The starting design is an 87-residue helical minibinder against ZnuC, the ATP-binding protein of the high-affinity zinc uptake system from Collinsella.

Target: METPIEICDLSFSYGSVPVLAHCSLIIAHGQAVILSGENGAGKSTLLKLALGELVPQQGDALLFGTPAHSFTDWHRVGYVPQRAGGSYDRFPATVAEIVAANRYALGHSQRRGSHAAALQALELVGLVDHANSLIGELSGGQQQRALLARALVNHPELLVLDEPTSGLDRSSVDEFIEVMATLMRDPERVVLMVSHDLERLEGLEADRIVLSQGVIHHA

Starting design: MEREQEKKLRAILIKELKKLIKKVEKEVKDKKMKKKWKDFLKVLLEKAEAKDPHYSLMLLTTIGRKAAVILLAKYGIDITEFMKKLR

The predicted pose of the binder on its target:
């Protein structure tokens, strides 16, 4: 059984500017990990390397045993990028349409029933009553849960979240954490969450790892 | 070299968004929805061109791909090239 994420003695620089030095991290089946660190510590860069957007200069980044930059089975991975406020303003589509659109990553024969799958994913995050609302009409917290539903619609083995509570008020964070806690009880789901604010995530049961000045520290 | 990888992907995104805007102009018949889609895609294009630090390339590509899929589903717009080049 291939390991969902393996970072093996990985180093990376933007040109001559070092960012990551000899980073090693294994995220195993059934594991949830919160990778924390201050802004500028390299969290975003490590995530790009783990998802194959960047290629390491030394070491390896593997997804399910495959080099991340060569990985193609993206339906196995659900990704929630860090949200920028206003990014979905005036997006002329409903919540269900946005969630269903992620089903395009599936093989041709598996895309049928995309609307029904979208509704099922929205139920998981408590937004099924908003399925026909325009995404831009939702609060920031509701938008975040809609994007989580989008990441879940293909039933991924690995869920990756980049700063998922950033920009949310306390009640929205509490709602998101409740949803995440429920999702993380599934032993077949692997979770990697990147955040600079561990206090907001105290309600989640996950292994906590710190990235500081380009180096991973295991608690 | 890693900065070149991002430059290449950004250039592709900009080019493909411009093509998609032209397809919306030609193929979406409802004047109100045509304007909404064009305006949205132009904002996405502007964010890509400006390199706004609040809008990562991954976020813009994600939004762009979802917009393209919805345009195919609702209006039959051919997105084959868009999806292939922005994998």
């Amino acid at each position: 059984m291939e390991t969902p994420i393996e970072i093996c003695d990985l180093s990376f620089s933007y040109g001559s500017v070092p960012v990551l030095a000899h980073c090693s991290l294994i995220i195993a089946h059934g594991q949830a990990v919160i990778l924390s660190g201050e802004n500028g510590a390299g969290k975003s860069t490590l995530l790009k390397l783990a998802l194959g957007e960047l290629v390491p200069q030394q070491g390896d980044a593997l997804l399910f045993g495959t080099p991340a930059h060569s990985f193609t089975d993206w339906h196995r991975v659900g990704y929630v990028p860090q949200r920028a406020g206003g990014s979905y303003d005036r997006f002329p589509a409903t919540v269900a349409e946005i969630v269903a659109a992620n089903r395009y990553a599936l093989g041709h024969s598996q895309r049928r029933g995309s609307h029904a799958a979208a509704l099922q994913a929205l139920e998981l995050v408590g937004l099924v009553d908003h399925a026909n609302s325009l995404i831009g009409e939702l609060s920031g917290g509701q938008q975040q849960r809609a994007l989580l539903a989008r990441a879940l619609v293909n039933h991924p083995e690995l869920l990756v979240l980049d700063e998922p509570t950033s920009g949310l008020d306390r009640s929205s964070v509490d709602e998101f954490i409740e949803v995440m806690a429920t999702l993380m009880r599934d032993p077949e789901r692997v979770v990697l969450m990147v955040s600079h604010d561990l206090e907001r995530l105290e309600g989640l049961e996950a292994d906590r790892i710190v990235l500081s000045q380009g180096v991973i520290h295991h608690a | 070299m890693e900065r070149e990888q991002e430059k290449k992907l950004r250039a592709i995104l900009i080019k493909e968004l411009k093509k998609l805007i032209k397809k919306v102009e030609k193929e979406v018949k409802d004047k109100k929805m045509k304007k909404k889609w064009k305006d949205f895609l132009k904002v996405l294009l502007e964010k890509a061109e400006a390199k706004d630090p609040h809008y990562s390339l991954m976020l813009l590509t994600t939004i762009g791909r979802k917009a393209a899929v919805i345009l195919l589903a609702k209006y039959g717009i051919d997105i084959t090239e868009f999806m292939k080049k922005l994998r």

Binder helix 3 runs across a largely nonpolar surface that includes target Tyr79, Pro81, Phe91 and Ala101. Helix 2 lies against the target's Arg90–Pro92 loop, the N-terminal end approaches target Phe12 and Lys48, and the C-terminal end rests on target Tyr104. All structures and outcomes here are computed, not measured. Each trial is compared with the reference, the best design up to that point.

## Trial 1: p.Ile70Asn

Binder Ile70, on helix 3, sits among target Phe91, Ala93, Glu97, Ile98 and Ala101. Under p.Ile70Asn, predicted binding is far worse. The variant cannot be placed reliably, probably because a polar amide is costly to bury in this mostly hydrophobic pocket.

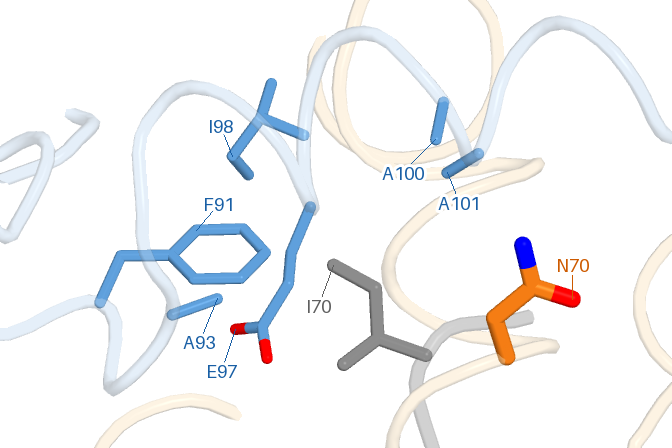
The p.Ile70Asn variant laid onto the reference pose, with the old side chain gray, the new one orange, and target residues including Phe91, Ile98 and Ala101 blue. Each close-up shows one of several predicted models, with close polar atoms joined by dashes; the text goes by what most predictions agree on, which may be fewer bonds.

## Trial 2: p.Phe40Leu

On binder helix 2, Phe40 lies against target Arg90, Phe91 and Pro92. Upon p.Phe40Leu, the complex is predicted to form much less readily. No dependable pose emerges. Leucine is still hydrophobic, so the loop seems to need the ring's broad face.

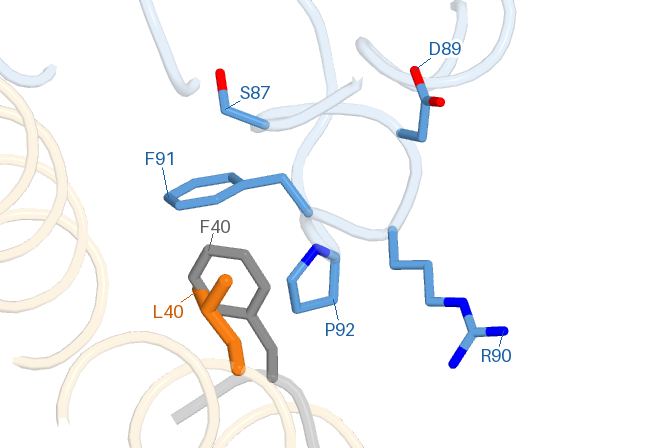
The p.Phe40Leu substitution beside target Arg90, Phe91 and Pro92.

## Trial 3: p.Met58Ser

Binder Met58 reaches from helix 3 to target Glu53 and Tyr79. For this binder, p.Met58Ser is expected to hinder binding severely. Serine only grazes Glu53 and loses Tyr79, while binder Lys66 trades its hydrogen bond with target Asn102 for one with Tyr88. The short side chain probably leaves a gap that methionine filled.

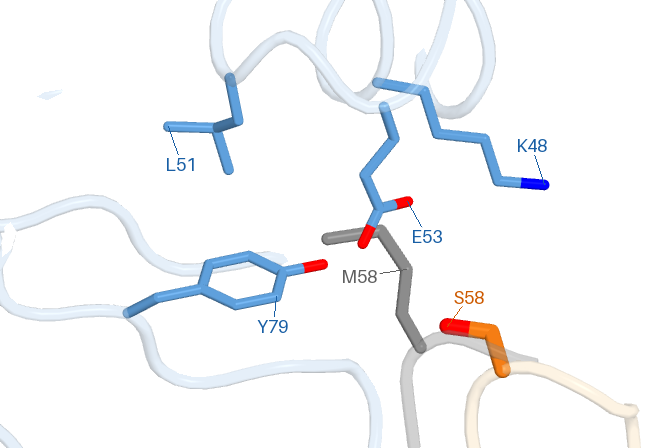
The p.Met58Ser site, with target Lys48, Leu51, Glu53 and Tyr79.

## Trial 4: p.His54Glu

Binder His54, in the loop before helix 3, just brushes target Ala84. Modelled binding after p.His54Glu is stronger, and this variant becomes the reference. Glutamate makes the same marginal contact, so the contacts do not explain the gain; a longer-range effect of its charge is possible.

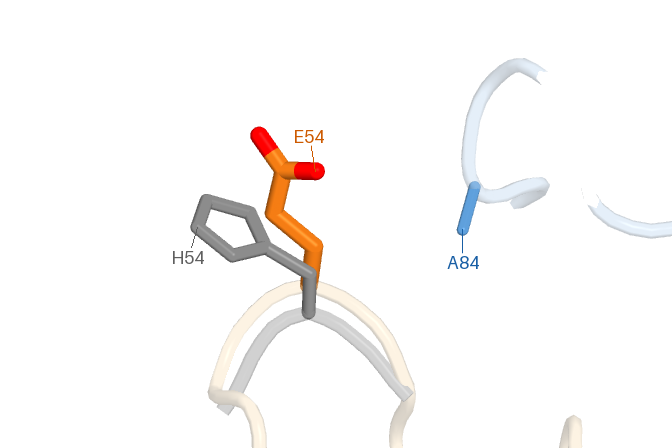
The p.His54Glu substitution near target Ala84.

## Trial 5: p.Phe40Leu with Glu54

The helix 2 ring that covers target Arg90, Phe91 and Pro92 is replaced again, now with binder Glu54 present. Predicted binding by the p.Phe40Leu variant trails far behind that of the reference. This time there is a pose to inspect: leucine keeps Phe91 and Pro92 but loses Arg90, suggesting that it spans too little of the loop.

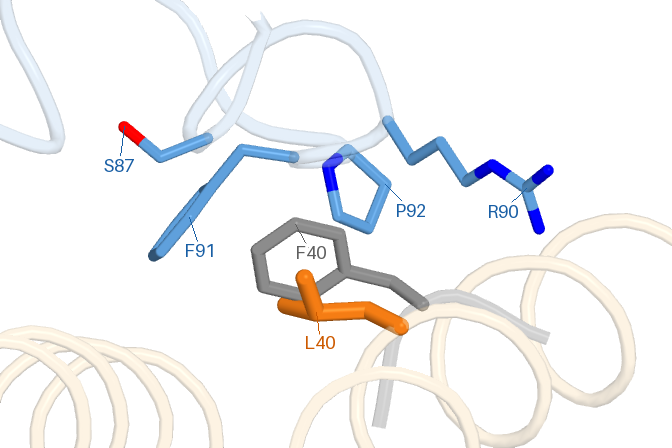
The p.Phe40Leu site, with target Ser87, Arg90, Phe91 and Pro92.

## Trial 6: p.Arg3Thr

Arg3, in the binder's N-terminal loop, has no persistent contact with the target. Under p.Arg3Thr, computed binding is better, and the substitution joins Glu54 in the reference. Binder Thr3 and Met1 both settle against target Tyr14, and binder Glu6 picks up target Leu54. A compact, uncharged residue may let the terminus lie closer to this strand.

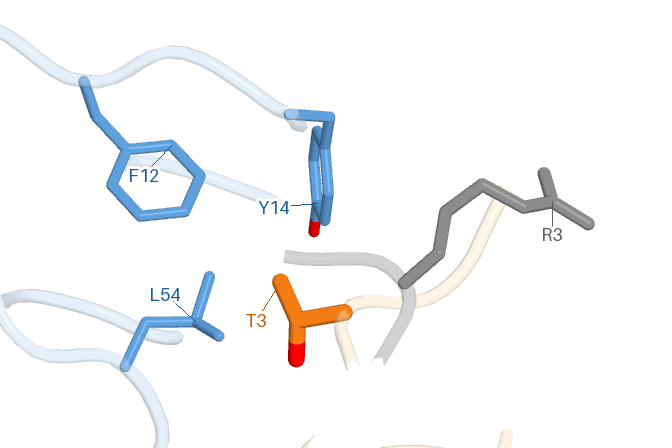
The p.Arg3Thr substitution beside target Phe12, Tyr14 and Leu54.

## Trial 7: p.Gln5His

Gln5, on binder helix 1, makes only glancing contact with target Glu53. Upon p.Gln5His, the complex is expected to form far less readily. Histidine finds no steady partner, and binder Met1 leaves target Tyr14. The terminus may be disturbed, though such small changes hardly account for the size of the drop.

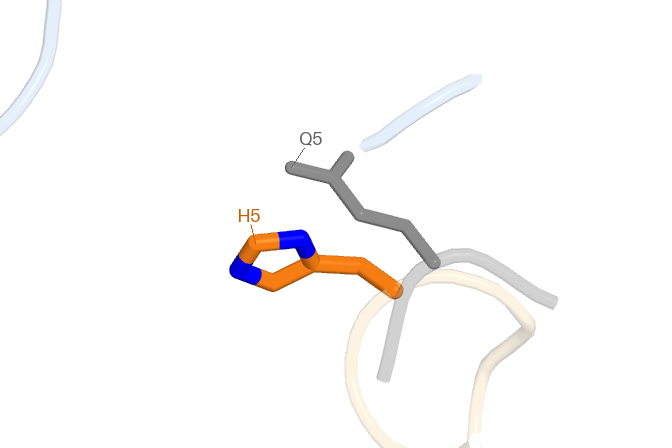
The p.Gln5His site, with the reference binder laid onto the new pose and no target residue near enough to draw.

## Trial 8: p.Ile63Val

Binder Ile63, on helix 3, nestles against target Tyr88 and Phe91. In the model, p.Ile63Val hinders binding. Valine still meets both rings, and binder Tyr55 gains a hydrogen bond to the backbone of target Gly85. The contacts show no clear cause, though a side chain one carbon smaller may fit more loosely.

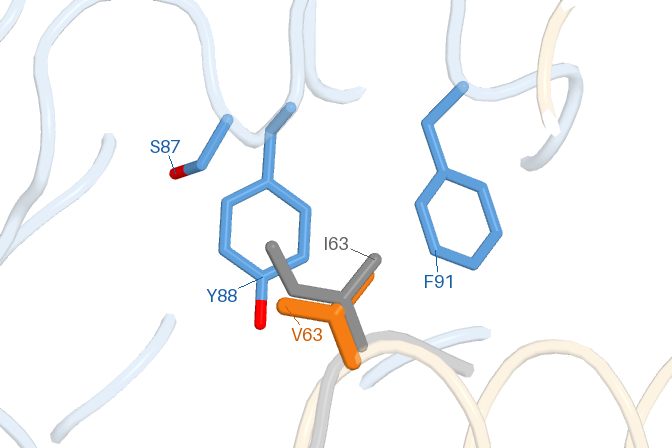
The p.Ile63Val substitution among target Ser87, Tyr88 and Phe91.

## Trial 9: p.Ile70Val

This substitution shortens binder Ile70 in the pocket lined by target Phe91, Ala93, Glu97, Ile98 and Ala101. Predicted binding after p.Ile70Val is much weaker. Valine retains only Ala101 and adds target Tyr104. The pose shifts, and the binder's N-terminal end loses contacts with target Tyr14 and Leu54. Filling this pocket apparently helps to position the whole binder.

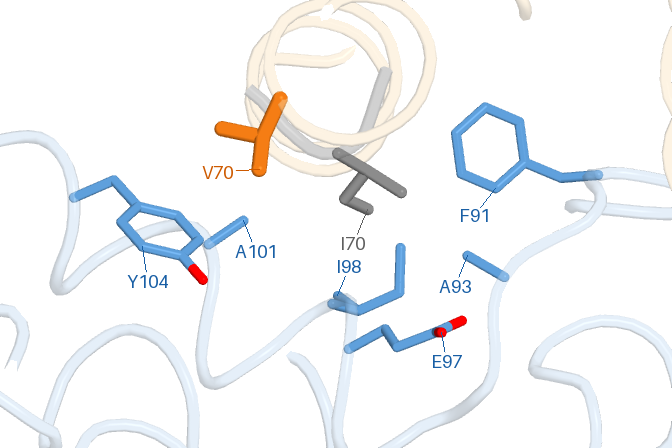
The p.Ile70Val site, with target Phe91, Ile98, Ala101 and Tyr104.

## Trial 10: p.Ile70His

Here an imidazole replaces binder Ile70 against target Phe91, Ile98 and their neighbours. Computed binding by the p.Ile70His variant falls far short of the reference, and its placement is uncertain. Together with asparagine and valine, this suggests that the pocket selects for size and shape as well as hydrophobicity.

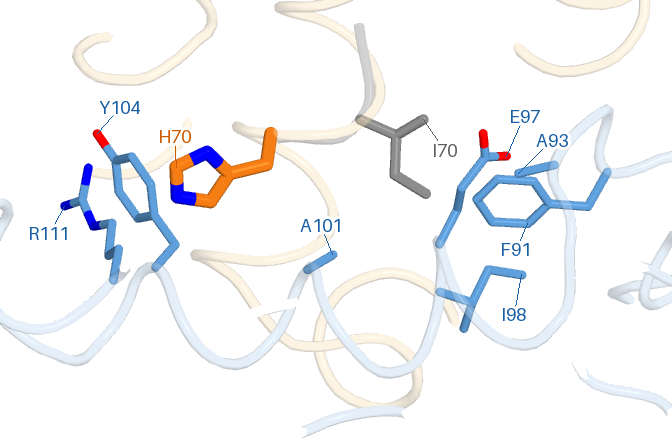
The p.Ile70His variant laid onto the reference pose, near target Phe91, Glu97, Ile98 and Ala101.

## Trial 11: p.Trp37Leu

Binder Trp37, on helix 2, covers target Phe91 and Pro92. Under p.Trp37Leu, modelled binding is far worse. Leucine holds only Pro92, and binder Phe40, Thr62 and Ile63 lose target Arg90, Pro81 and Phe91, respectively. The bulky indole probably helps seat both helices.

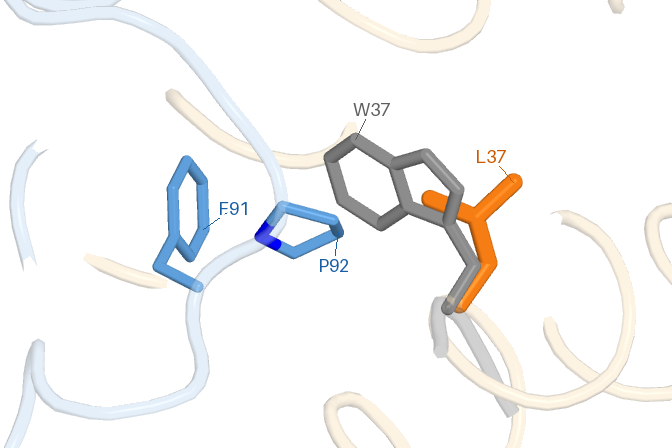
The p.Trp37Leu substitution beside target Phe91 and Pro92.

## Trial 12: p.Trp37Tyr

Tyrosine now replaces the same binder tryptophan over target Phe91 and Pro92. Upon p.Trp37Tyr, the complex is predicted to form less readily. Tyrosine rests on Pro92 and hydrogen-bonds to its backbone but misses Phe91, and binder Ile70 loses target Ala93. The penalty is milder than with leucine, suggesting that a smaller aromatic ring partly stands in for the indole.

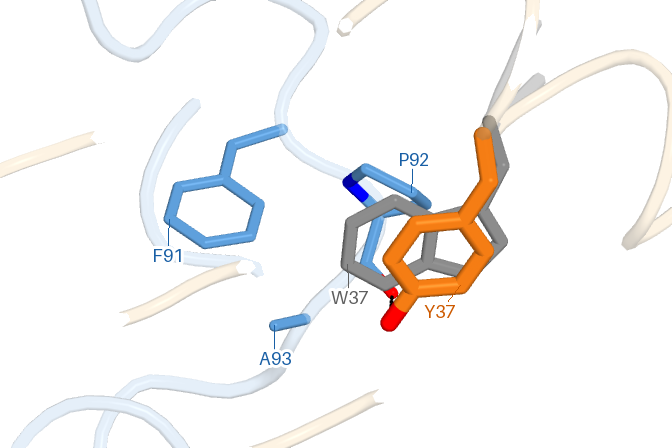
The p.Trp37Tyr site, with target Phe91, Pro92 and Ala93.

## Trial 13: p.Met33Trp

Binder Met33, a turn earlier on helix 2, skims target Pro92. For this binder, p.Met33Trp is predicted to be roughly binding-neutral, and it is not kept. Tryptophan makes fuller contact with Pro92, but extra bulk at this edge seems to add little.

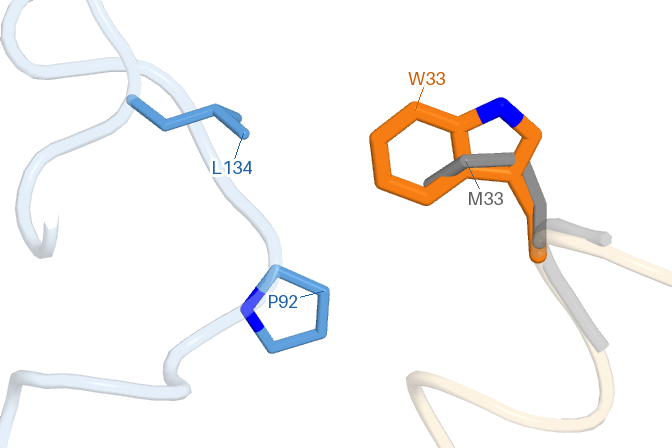
The p.Met33Trp substitution near target Pro92 and Leu134.

## Trial 14: p.Ala67Trp

In the reference, Ala67 on binder helix 3 only lightly contacts target Phe91. Expected binding after p.Ala67Trp is far weaker. No convincing pose results, most likely because an indole has no room where the helix passes so close to the target.

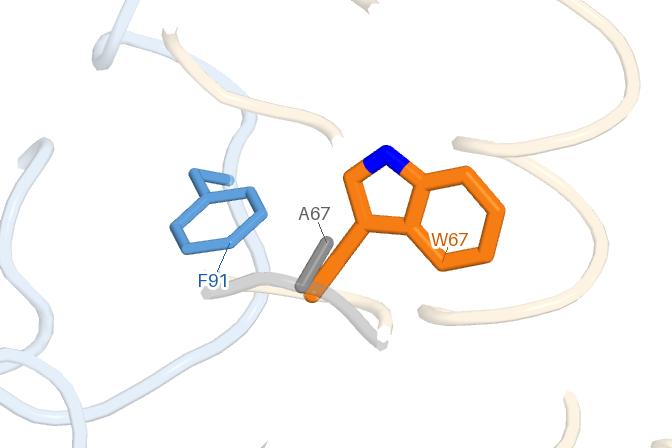
The p.Ala67Trp substitution next to target Phe91.

## Trial 15: p.Lys66Thr

Binder Lys66, on helix 3, lies along target Ala101, Asn102 and Arg150, hydrogen-bonding to Asn102. Predicted binding by the p.Lys66Thr variant surpasses that of the reference, and the substitution is carried forward. Threonine tucks against target Phe91 and Ile98 and hydrogen-bonds to Arg150. Binder Lys74 loses its packing against target Glu97 but keeps the salt bridge. The gain plausibly comes from matching a mixed polar and nonpolar site while removing a positive charge near the arginine.

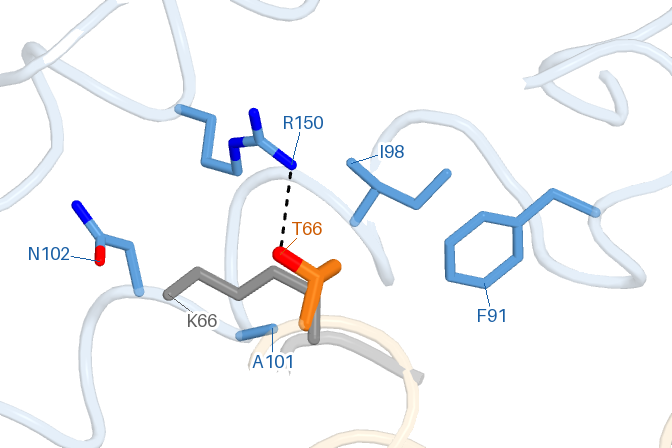
The p.Lys66Thr site, with target Phe91, Ile98, Asn102 and Arg150.

## Trial 16: p.Thr62Val

Binder Thr62, on helix 3, rests on target Pro81. Under p.Thr62Val, computed binding is essentially unaffected, so threonine stays. Valine keeps Pro81 and adds target Tyr79. The two side chains have nearly the same shape, which may matter more here than polarity.

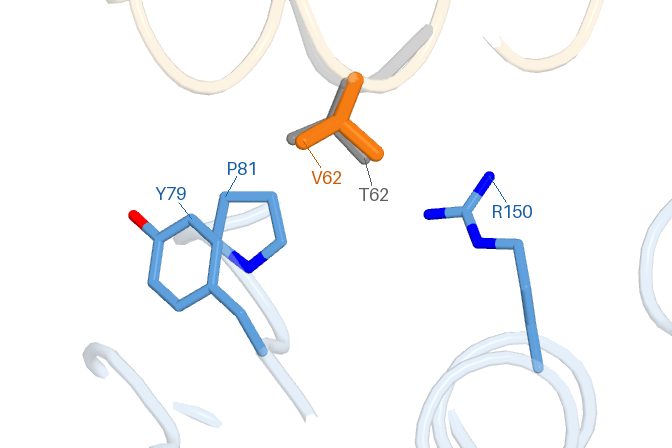
The p.Thr62Val substitution among target Tyr79, Pro81 and Arg150.

## The best design and what the target wants

The best design combines p.Arg3Thr, p.His54Glu and p.Lys66Thr. It is predicted to bind far better than the starting design, with a confidently modelled interface.

Final design: METEQEKKLRAILIKELKKLIKKVEKEVKDKKMKKKWKDFLKVLLEKAEAKDPEYSLMLLTTIGRTAAVILLAKYGIDITEFMKKLR

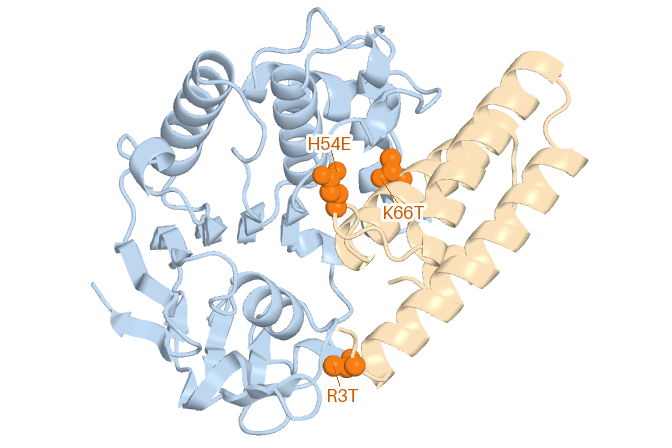
The final complex, with the target pale blue, the binder pale orange, and the side chains from p.Arg3Thr, p.His54Glu and p.Lys66Thr as orange spheres.

The predictions favor a close hydrophobic fit around target Phe91 and Pro92. On the binder, that means large aromatics at Trp37 and Phe40, full-length isoleucines at 63 and especially 70, and a small residue at 67. They also favor the reach of binder Met58 toward target Tyr79, threonine at 66 beside target Arg150, threonine at 3 against target Tyr14 and, for less evident reasons, binder Glu54 and Gln5.

Binder positions 33 and 62 tolerate the substitutions tried, but their added contacts bring no predicted gain. The changes to avoid, on these predictions, are shrinking the main hydrophobic side chains, putting a polar residue at 70, adding bulk at 67 and placing histidine at 5.